# A nanobody against Nodulation protein L

A glutamate on one strand of Nodulation protein L offered its negative charge to the starting nanobody, which met it with lysine and serine side chains. Nearby lay target loops with exposed backbone, and helices carrying arginines.

Target sequence: MPLKPLMRIHDPESLARGEREFSAEFRAMSQRVLRATELTSRLNVLPFEDEAGKAALFEQLFGQPLPKRVTIYPPFYTDHGLRLELAERVFINQGCTFLDYAGIRLGAGVMVGPKATFITMSHPVDPGERRLYLTGAPIEVEENVWIGAGATLLPGVRIGRDAVIAAGAVVADDVPAASLVAGPKAAVLRQW

Starting nanobody: QVQLVESGGGLVQAGGSLRLSCAASGFDIEYYKMAWYRQAPGKEREWVAAISVFLGSPKYADSVKGRFTISRDNAKNTVYLQMNSLKPEDTAVYYCYVSQDKSYWGQGTQVTVSA

Nothing was measured in a lab, and structures and outcomes alike were computed. Numbering is sequential along each chain and follows no antibody scheme. All mutations were in the binder. Each variant was made from the best design so far and compared with it, and only improvements were carried forward.

## CDR3, CDR1 and the target's helices

The first variant was Y97R/D101E, both in CDR3. Tyr97 lay against target Gly63, while Asp101 only grazed target Arg35. Under Y97R/D101E, predicted binding was far worse, and no reliable complex emerged. A glycine leaves backbone exposed, which a flat ring may cover better than a flexible, charged arginine, though the two mutations could not be separated.

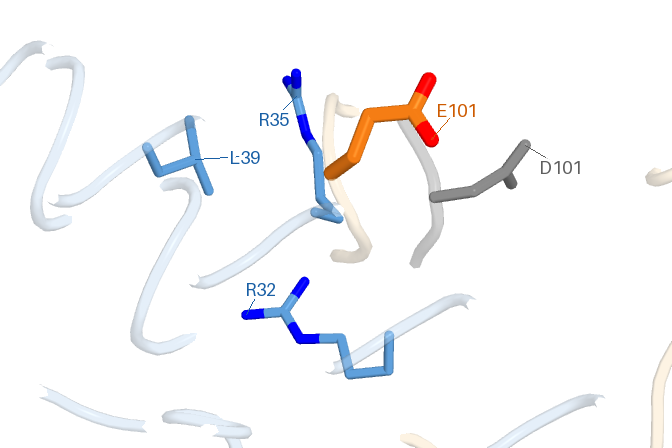
D101E overlaid on the earlier pose near target Arg32, Arg35 and Leu39, with the old side chain gray, the new one orange and target residues blue. Dashes in these pictures mark polar contacts in a single prediction; some don't hold up in repeat predictions, and the text doesn't count them.

Y31N/S103Y came next. In CDR1, Tyr31 rested on target Glu25 and hydrogen-bonded through backbone to target Arg83. In CDR3, Ser103 brushed target Gln60. The direction of predicted binding was steeply downward. With no dependable placement of the nanobody, it was unclear whether shrinking one side chain or enlarging the other was responsible.

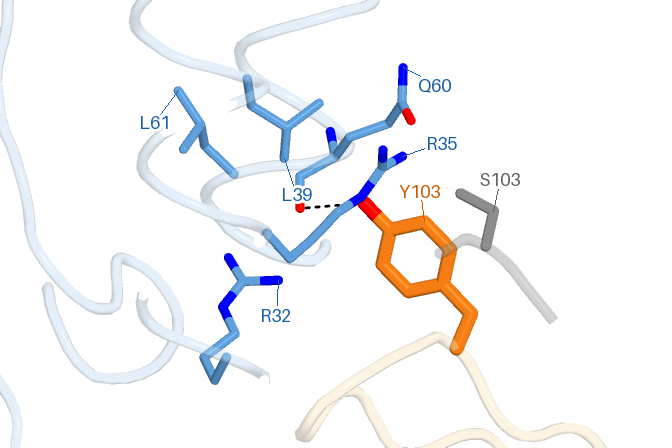
S103Y beside target Arg32, Arg35, Gln60 and Leu61.

S99Y replaced a CDR3 serine that hydrogen-bonded to target Arg32 and to the backbone of target Gln60. This mutation was expected to lower affinity greatly, and the model could not settle on a complex. Tyrosine keeps a hydroxyl but holds it much farther from the main chain, so it probably could neither fit the space nor reproduce serine's bonds.

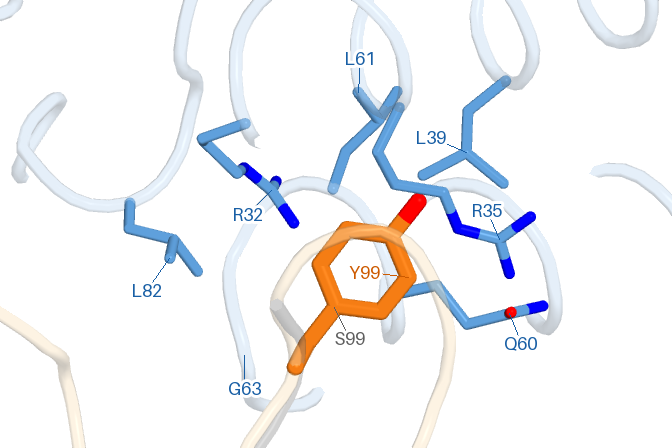
S99Y overlaid on the earlier pose among target Arg32, Gln60, Gly63 and Leu82.

A35S/Y97R altered the binder's cover over target Gly63, which Ala35 of CDR1 skimmed and Tyr97 lay against. The computed call was that binding was sharply down, with no trustworthy pose. Arg97 had now appeared in two such variants, which cast suspicion on it without isolating it.

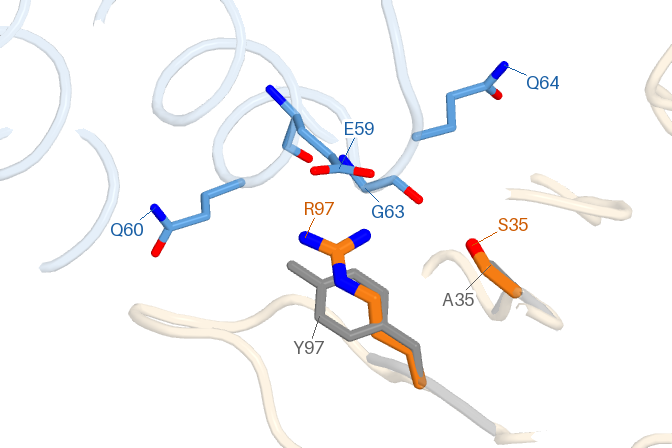
A35S/Y97R overlaid on the earlier pose near target Glu59, Gln60, Gly63 and Gln64.

Y97H/D101T was then examined, changing the ring over target Gly63 and the aspartate at the fringe of target Arg35. Predicted binding was greatly diminished, and the nanobody's position became uncertain. Histidine's smaller, more polar ring may have been a poor substitute for tyrosine, although the loss of a negative charge near Arg35 could also have mattered.

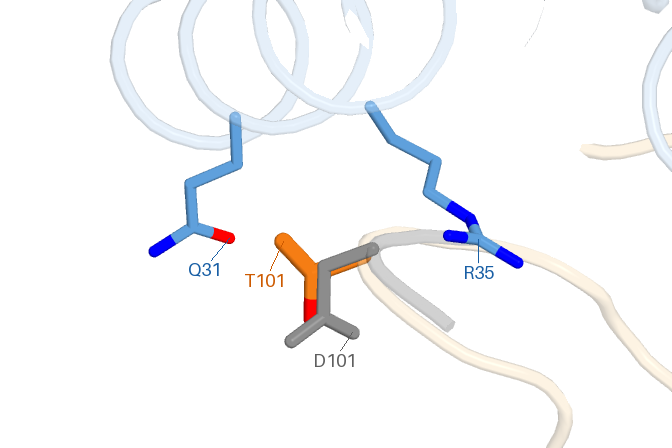
D101T near target Gln31 and Arg35.

S99P changed the serine that linked target Arg32 with the Gln60 backbone. Under S99P, modelled binding was much worse, and no convincing complex formed. Proline is compact, so bulk alone seemed unlikely to explain this position. It lacks a hydroxyl and constrains the main chain, and either could have disrupted the hydrogen bonding.

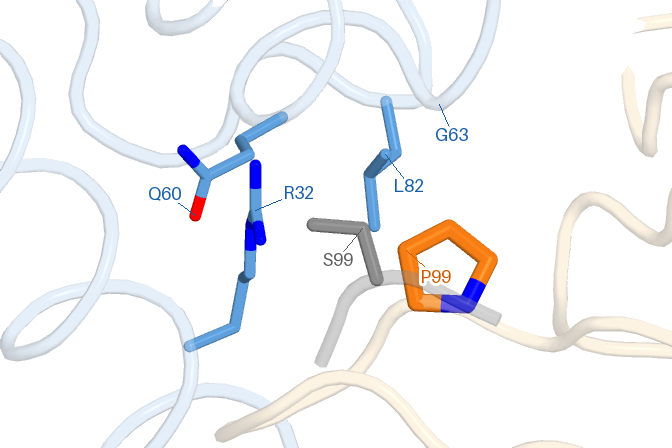
S99P with target Arg32, Gln60, Gly63 and Leu82.

Y31Q/S103L replaced the tyrosine on target Glu25 and the serine at the edge of target Gln60. Predicted binding moved far downward, again without a dependable pose. As with Y31N/S103Y, position 31 had received a polar amide and position 103 a larger, uncharged side chain, so their effects remained entangled.

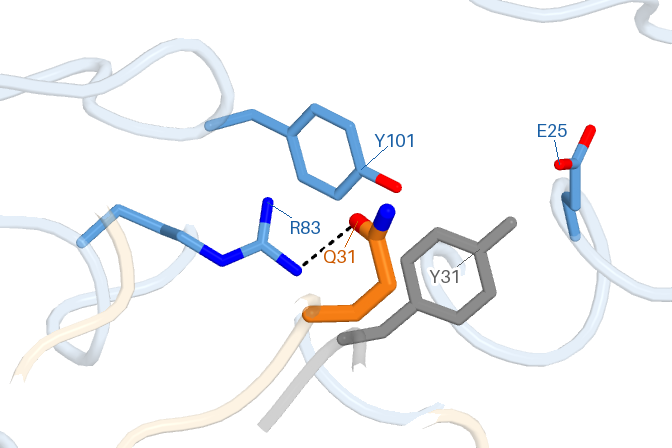
Y31Q near target Glu25, Arg83 and Tyr101.

Y97L/S99L put leucines in place of the ring on target Gly63 and the hydroxyl between target Arg32 and Gln60. The pair was expected to lower affinity severely, and the complex could not be placed reliably. Leucine's side chain cannot hydrogen-bond, which fitted a need for serine's short polar reach at 99, but the change at 97 may have contributed.

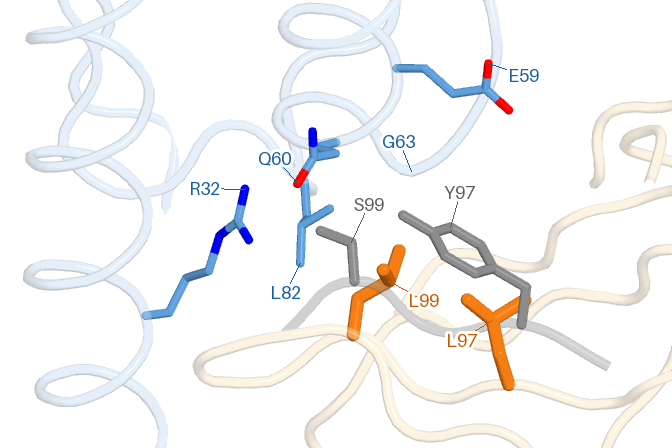
Y97L/S99L among target Arg32, Glu59, Gln60 and Gly63.

K102Q removed the charge from a CDR3 lysine that only just reached target Arg35. The call was that predicted binding was about flat. Gln102 stayed equally peripheral, and binder Val53 came to rest against target Arg83. Any repulsion between lysine and arginine had apparently been minor. The starting design remained the best so far.

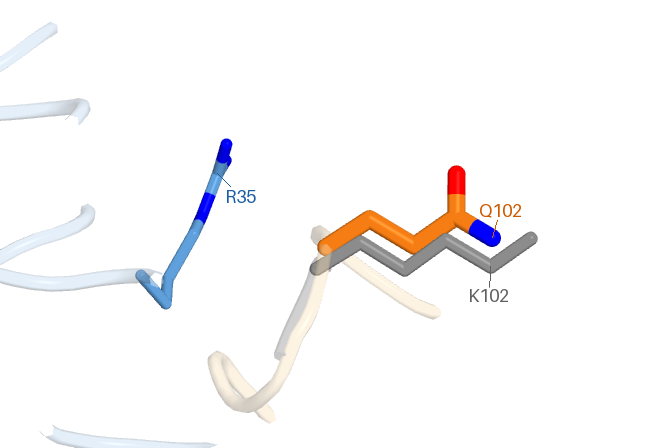
K102Q beside target Arg35.

## Around the target's Glu85 strand

K33W/A50E was examined next. Lys33 of CDR1 formed a salt bridge with target Glu85, hydrogen-bonded to target Gln64 and the Phe62 backbone, and lay along Gly63 and Gln64. Ala50 of CDR2 also sat against Gln64. Modelled binding was greatly diminished, with no reliable pose. Removing a positive charge and adding a negative one near Glu85 was a plausible cause, as was crowding by the larger side chains.

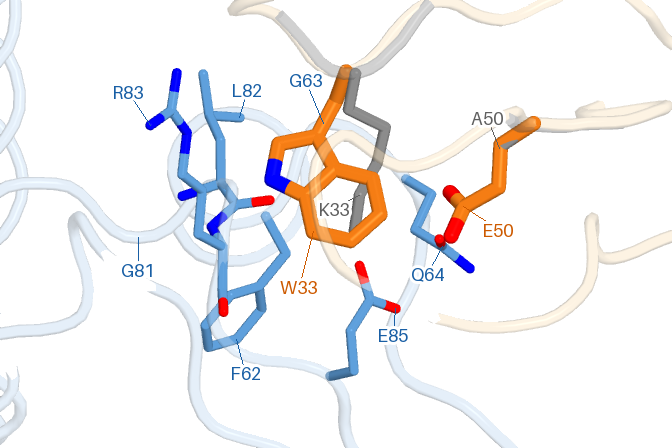
K33W/A50E overlaid on the earlier pose near target Phe62, Gly63, Gln64 and Glu85.

K33R/S103E changed the same lysine partner of target Glu85, along with the serine that brushed target Gln60. Under K33R/S103E, predicted binding was better, and this became the best design so far. Arg33 kept the salt bridge and lay against Gln64, with hydrogen bonds to the backbones of target Phe62 and Leu84. Glu103 formed a salt bridge with target Arg35 and settled against Gln60, while binder Trp47 lost its contact with Gln64. Arginine's broad, hydrogen-rich tip suits backbone carbonyls, and glutamate complements Arg35, so either mutation or both could have supplied the gain.

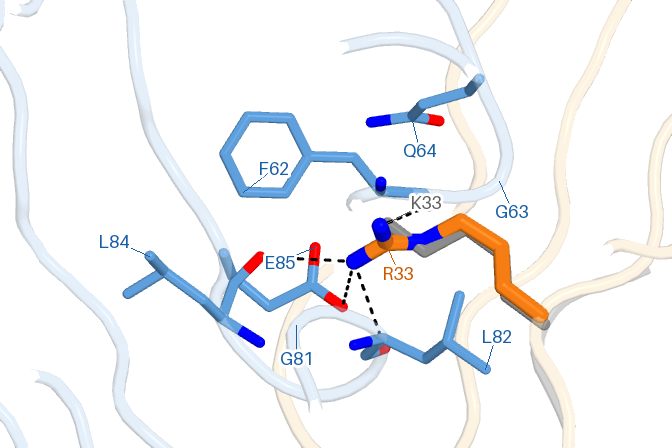
K33R among target Phe62, Gln64, Leu84 and Glu85.

L55F enlarged a CDR2 leucine that, in the new best design, nestled against target Gly103, Ile104, Arg105 and Glu140. The direction of predicted binding was sharply downward, and no credible pose remained. Both side chains are hydrophobic, so shape was the likelier problem: a rigid ring may not have fitted where the branched leucine did.

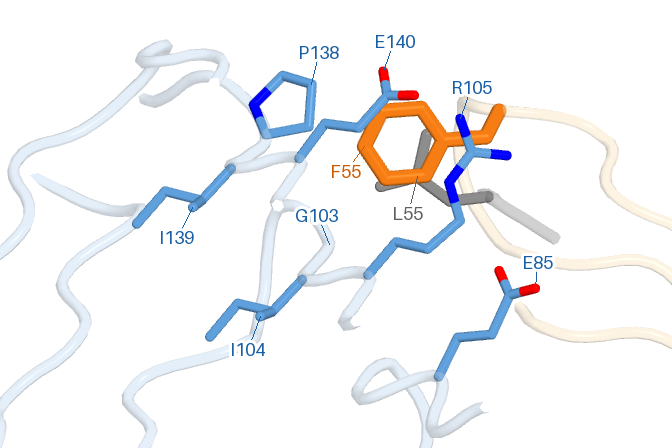
L55F near target Gly103, Ile104, Arg105 and Glu140.

## The loops at target Arg83 and Ala102

Y31L replaced a tyrosine whose only steady contact by then was the backbone hydrogen bond to target Arg83. The mutation was expected to raise affinity, and it was carried forward. Leu31 kept that bond, and elsewhere binder Asp62 gained a salt bridge with target Lys68. The local contacts did not explain the gain, though the new bridge may have reflected a small shift in seating. The tyrosine ring, at least, was dispensable in this design.

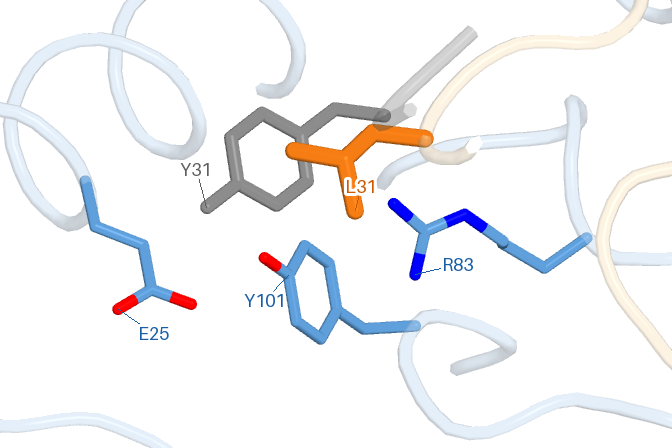
Y31L near target Glu25, Arg83 and Tyr101.

V53P/D101Q changed a CDR2 valine lying against target Arg83 and the aspartate that skirted target Gln31 and Arg35. The computed call was that binding was far down, with the nanobody's placement uncertain. Proline might have distorted CDR2, or the loss of charge at 101 might have mattered. Asp101 was never mutated alone, so its role stayed unresolved.

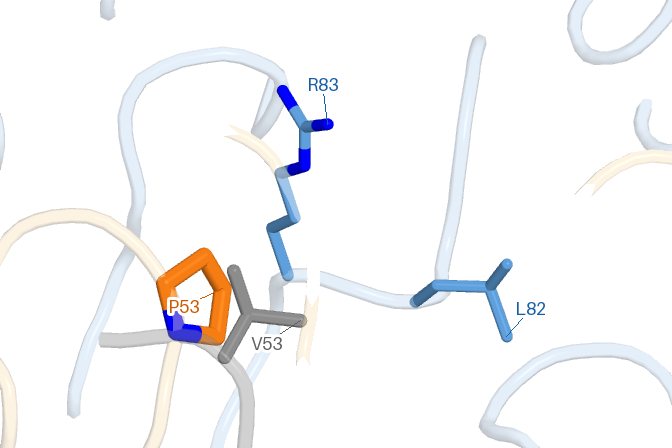
V53P beside target Leu82 and Arg83.

V53W/F54K was examined in the same loop, where Val53 touched target Arg83 and Phe54 covered target Arg83, Ala102 and Gly103. Predicted binding was enhanced, making this the best design so far. Trp53 lay against Arg83 and Ala102, whereas Lys54 held no lasting contact, and binder Leu55 drew away from target Gly103, Ile104 and Arg105. Tryptophan's broad face suits the flank of an arginine, and it may have taken over from phenylalanine while lysine faced solvent. Neither mutation was tested alone, but the pair showed that a design could shed contacts and still improve.

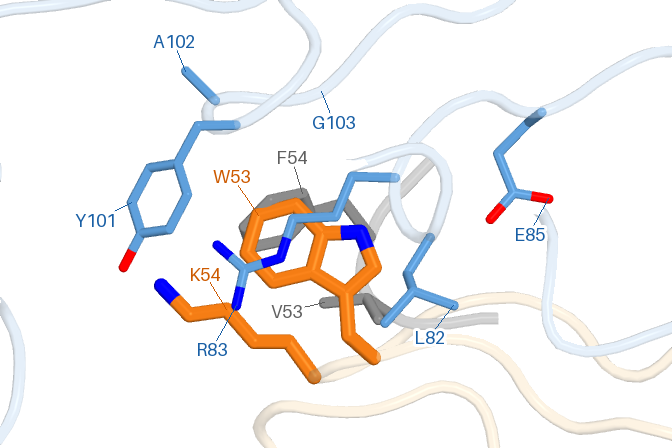
V53W/F54K near target Arg83, Tyr101, Ala102 and Gly103.

L31F/K102H altered the leucine whose backbone bonded to target Arg83 and the lysine at the margin of target Arg35. Under L31F/K102H, modelled binding was essentially unaffected, and the pair was not kept. Phe31 preserved the backbone bond, and His102 remained marginal. Neither side chain appeared to do much directly, although opposing effects could have cancelled.

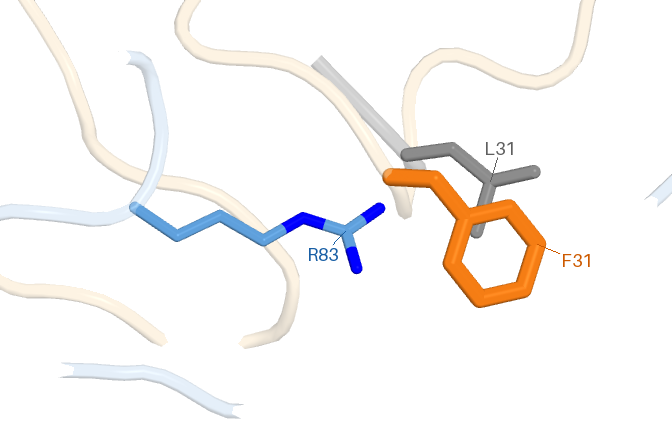
L31F beside target Arg83.

## Binder side chains facing Glu85 and Leu82

S52R replaced the CDR2 serine that hydrogen-bonded to target Glu85. Predicted binding moved steeply downward. Arg52 did lie against Glu85 and form a salt bridge with it, and binder Arg33 picked up contact with target Phe62, but binder Lys59 lost its own bridge to Glu85. The glutamate was probably already well supplied with positive partners, so another long cation displaced one and crowded a spot that suited a small hydroxyl.

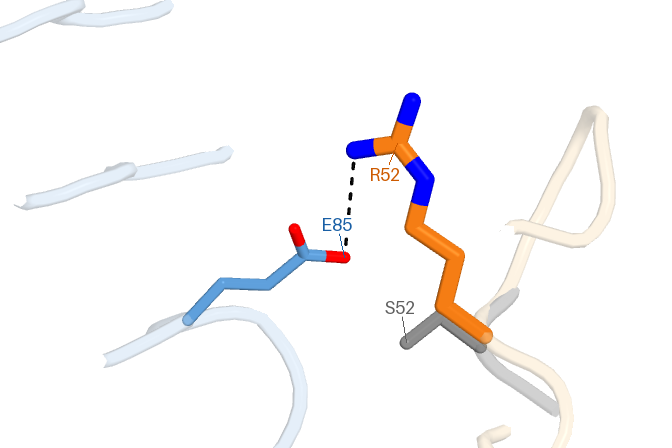
S52R beside target Glu85.

Y32E/R33N changed adjacent CDR1 residues. Tyr32 rested on target Leu82, while Arg33 paired with target Glu85, lay against Gln64 and bonded to the Phe62 and Leu84 backbones. The pair was expected to lower affinity and was not kept. Glu32 scarcely reached Leu82. Asn33 hydrogen-bonded to the backbones of target Phe62 and Leu82 but offered no salt bridge, and binder Trp53 added contact with target Gly103. Those contacts apparently did not make up for the lost charge pairing and hydrophobic cover, whose separate costs were unknown.

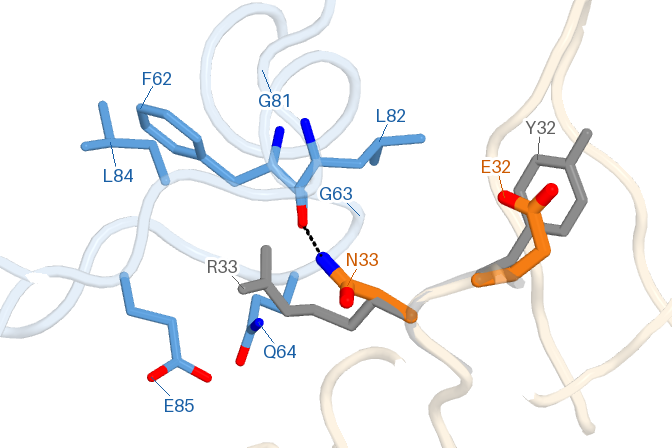
Y32E/R33N among target Phe62, Gln64, Leu82 and Glu85.

## What the target wants from a binder

The best design overall carried Y31L/K33R/V53W/F54K/S103E. Its interface was modelled with confidence, and its predicted binding was far better than that of the start.

Final nanobody: QVQLVESGGGLVQAGGSLRLSCAASGFDIELYRMAWYRQAPGKEREWVAAISWKLGSPKYADSVKGRFTISRDNAKNTVYLQMNSLKPEDTAVYYCYVSQDKEYWGQGTQVTVSA

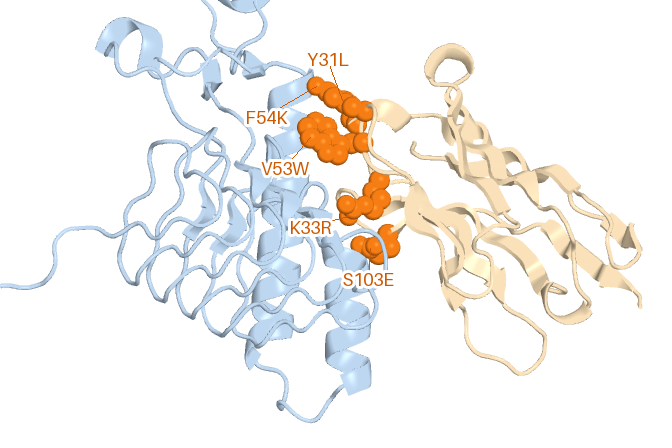
The whole final complex, with the target pale blue, the binder pale orange and side chains that differ from the start as orange spheres.

At target Glu85, the predictions favored a long positive side chain at binder position 33, with arginine also reaching nearby backbone, supported by Ser52 and Lys59. On the helical side they favored the small hydroxyl of Ser99 between target Arg32 and Gln60. The best design also had an acid at 103 facing target Arg35, and Gln100 bonded through backbone to Arg32.

The favored designs covered the target's loops with aromatic rings: Tyr97 on Gly63, Tyr32 on Leu82, and Trp53 on Arg83 and Ala102, although none was tested in isolation. Leucine was preferred to tyrosine at 31, where the contact ran through backbone, and position 102 tolerated change. The unmutated framework contributed too, with Tyr37 and Arg45 at target Glu59, Trp47 on target Gln64 and Pro65, and Asp62 paired with target Lys68.

The predictions argued most directly against tyrosine or proline at 99, arginine at 52, and phenylalanine at 55 in the loop as it then stood. Variants that replaced Tyr97 or Asp101, or removed the charge at 33, also fared poorly, always alongside another mutation. Overall, the predictions favored matching the target's charges without crowding them, and keeping short polar side chains where they already made hydrogen bonds.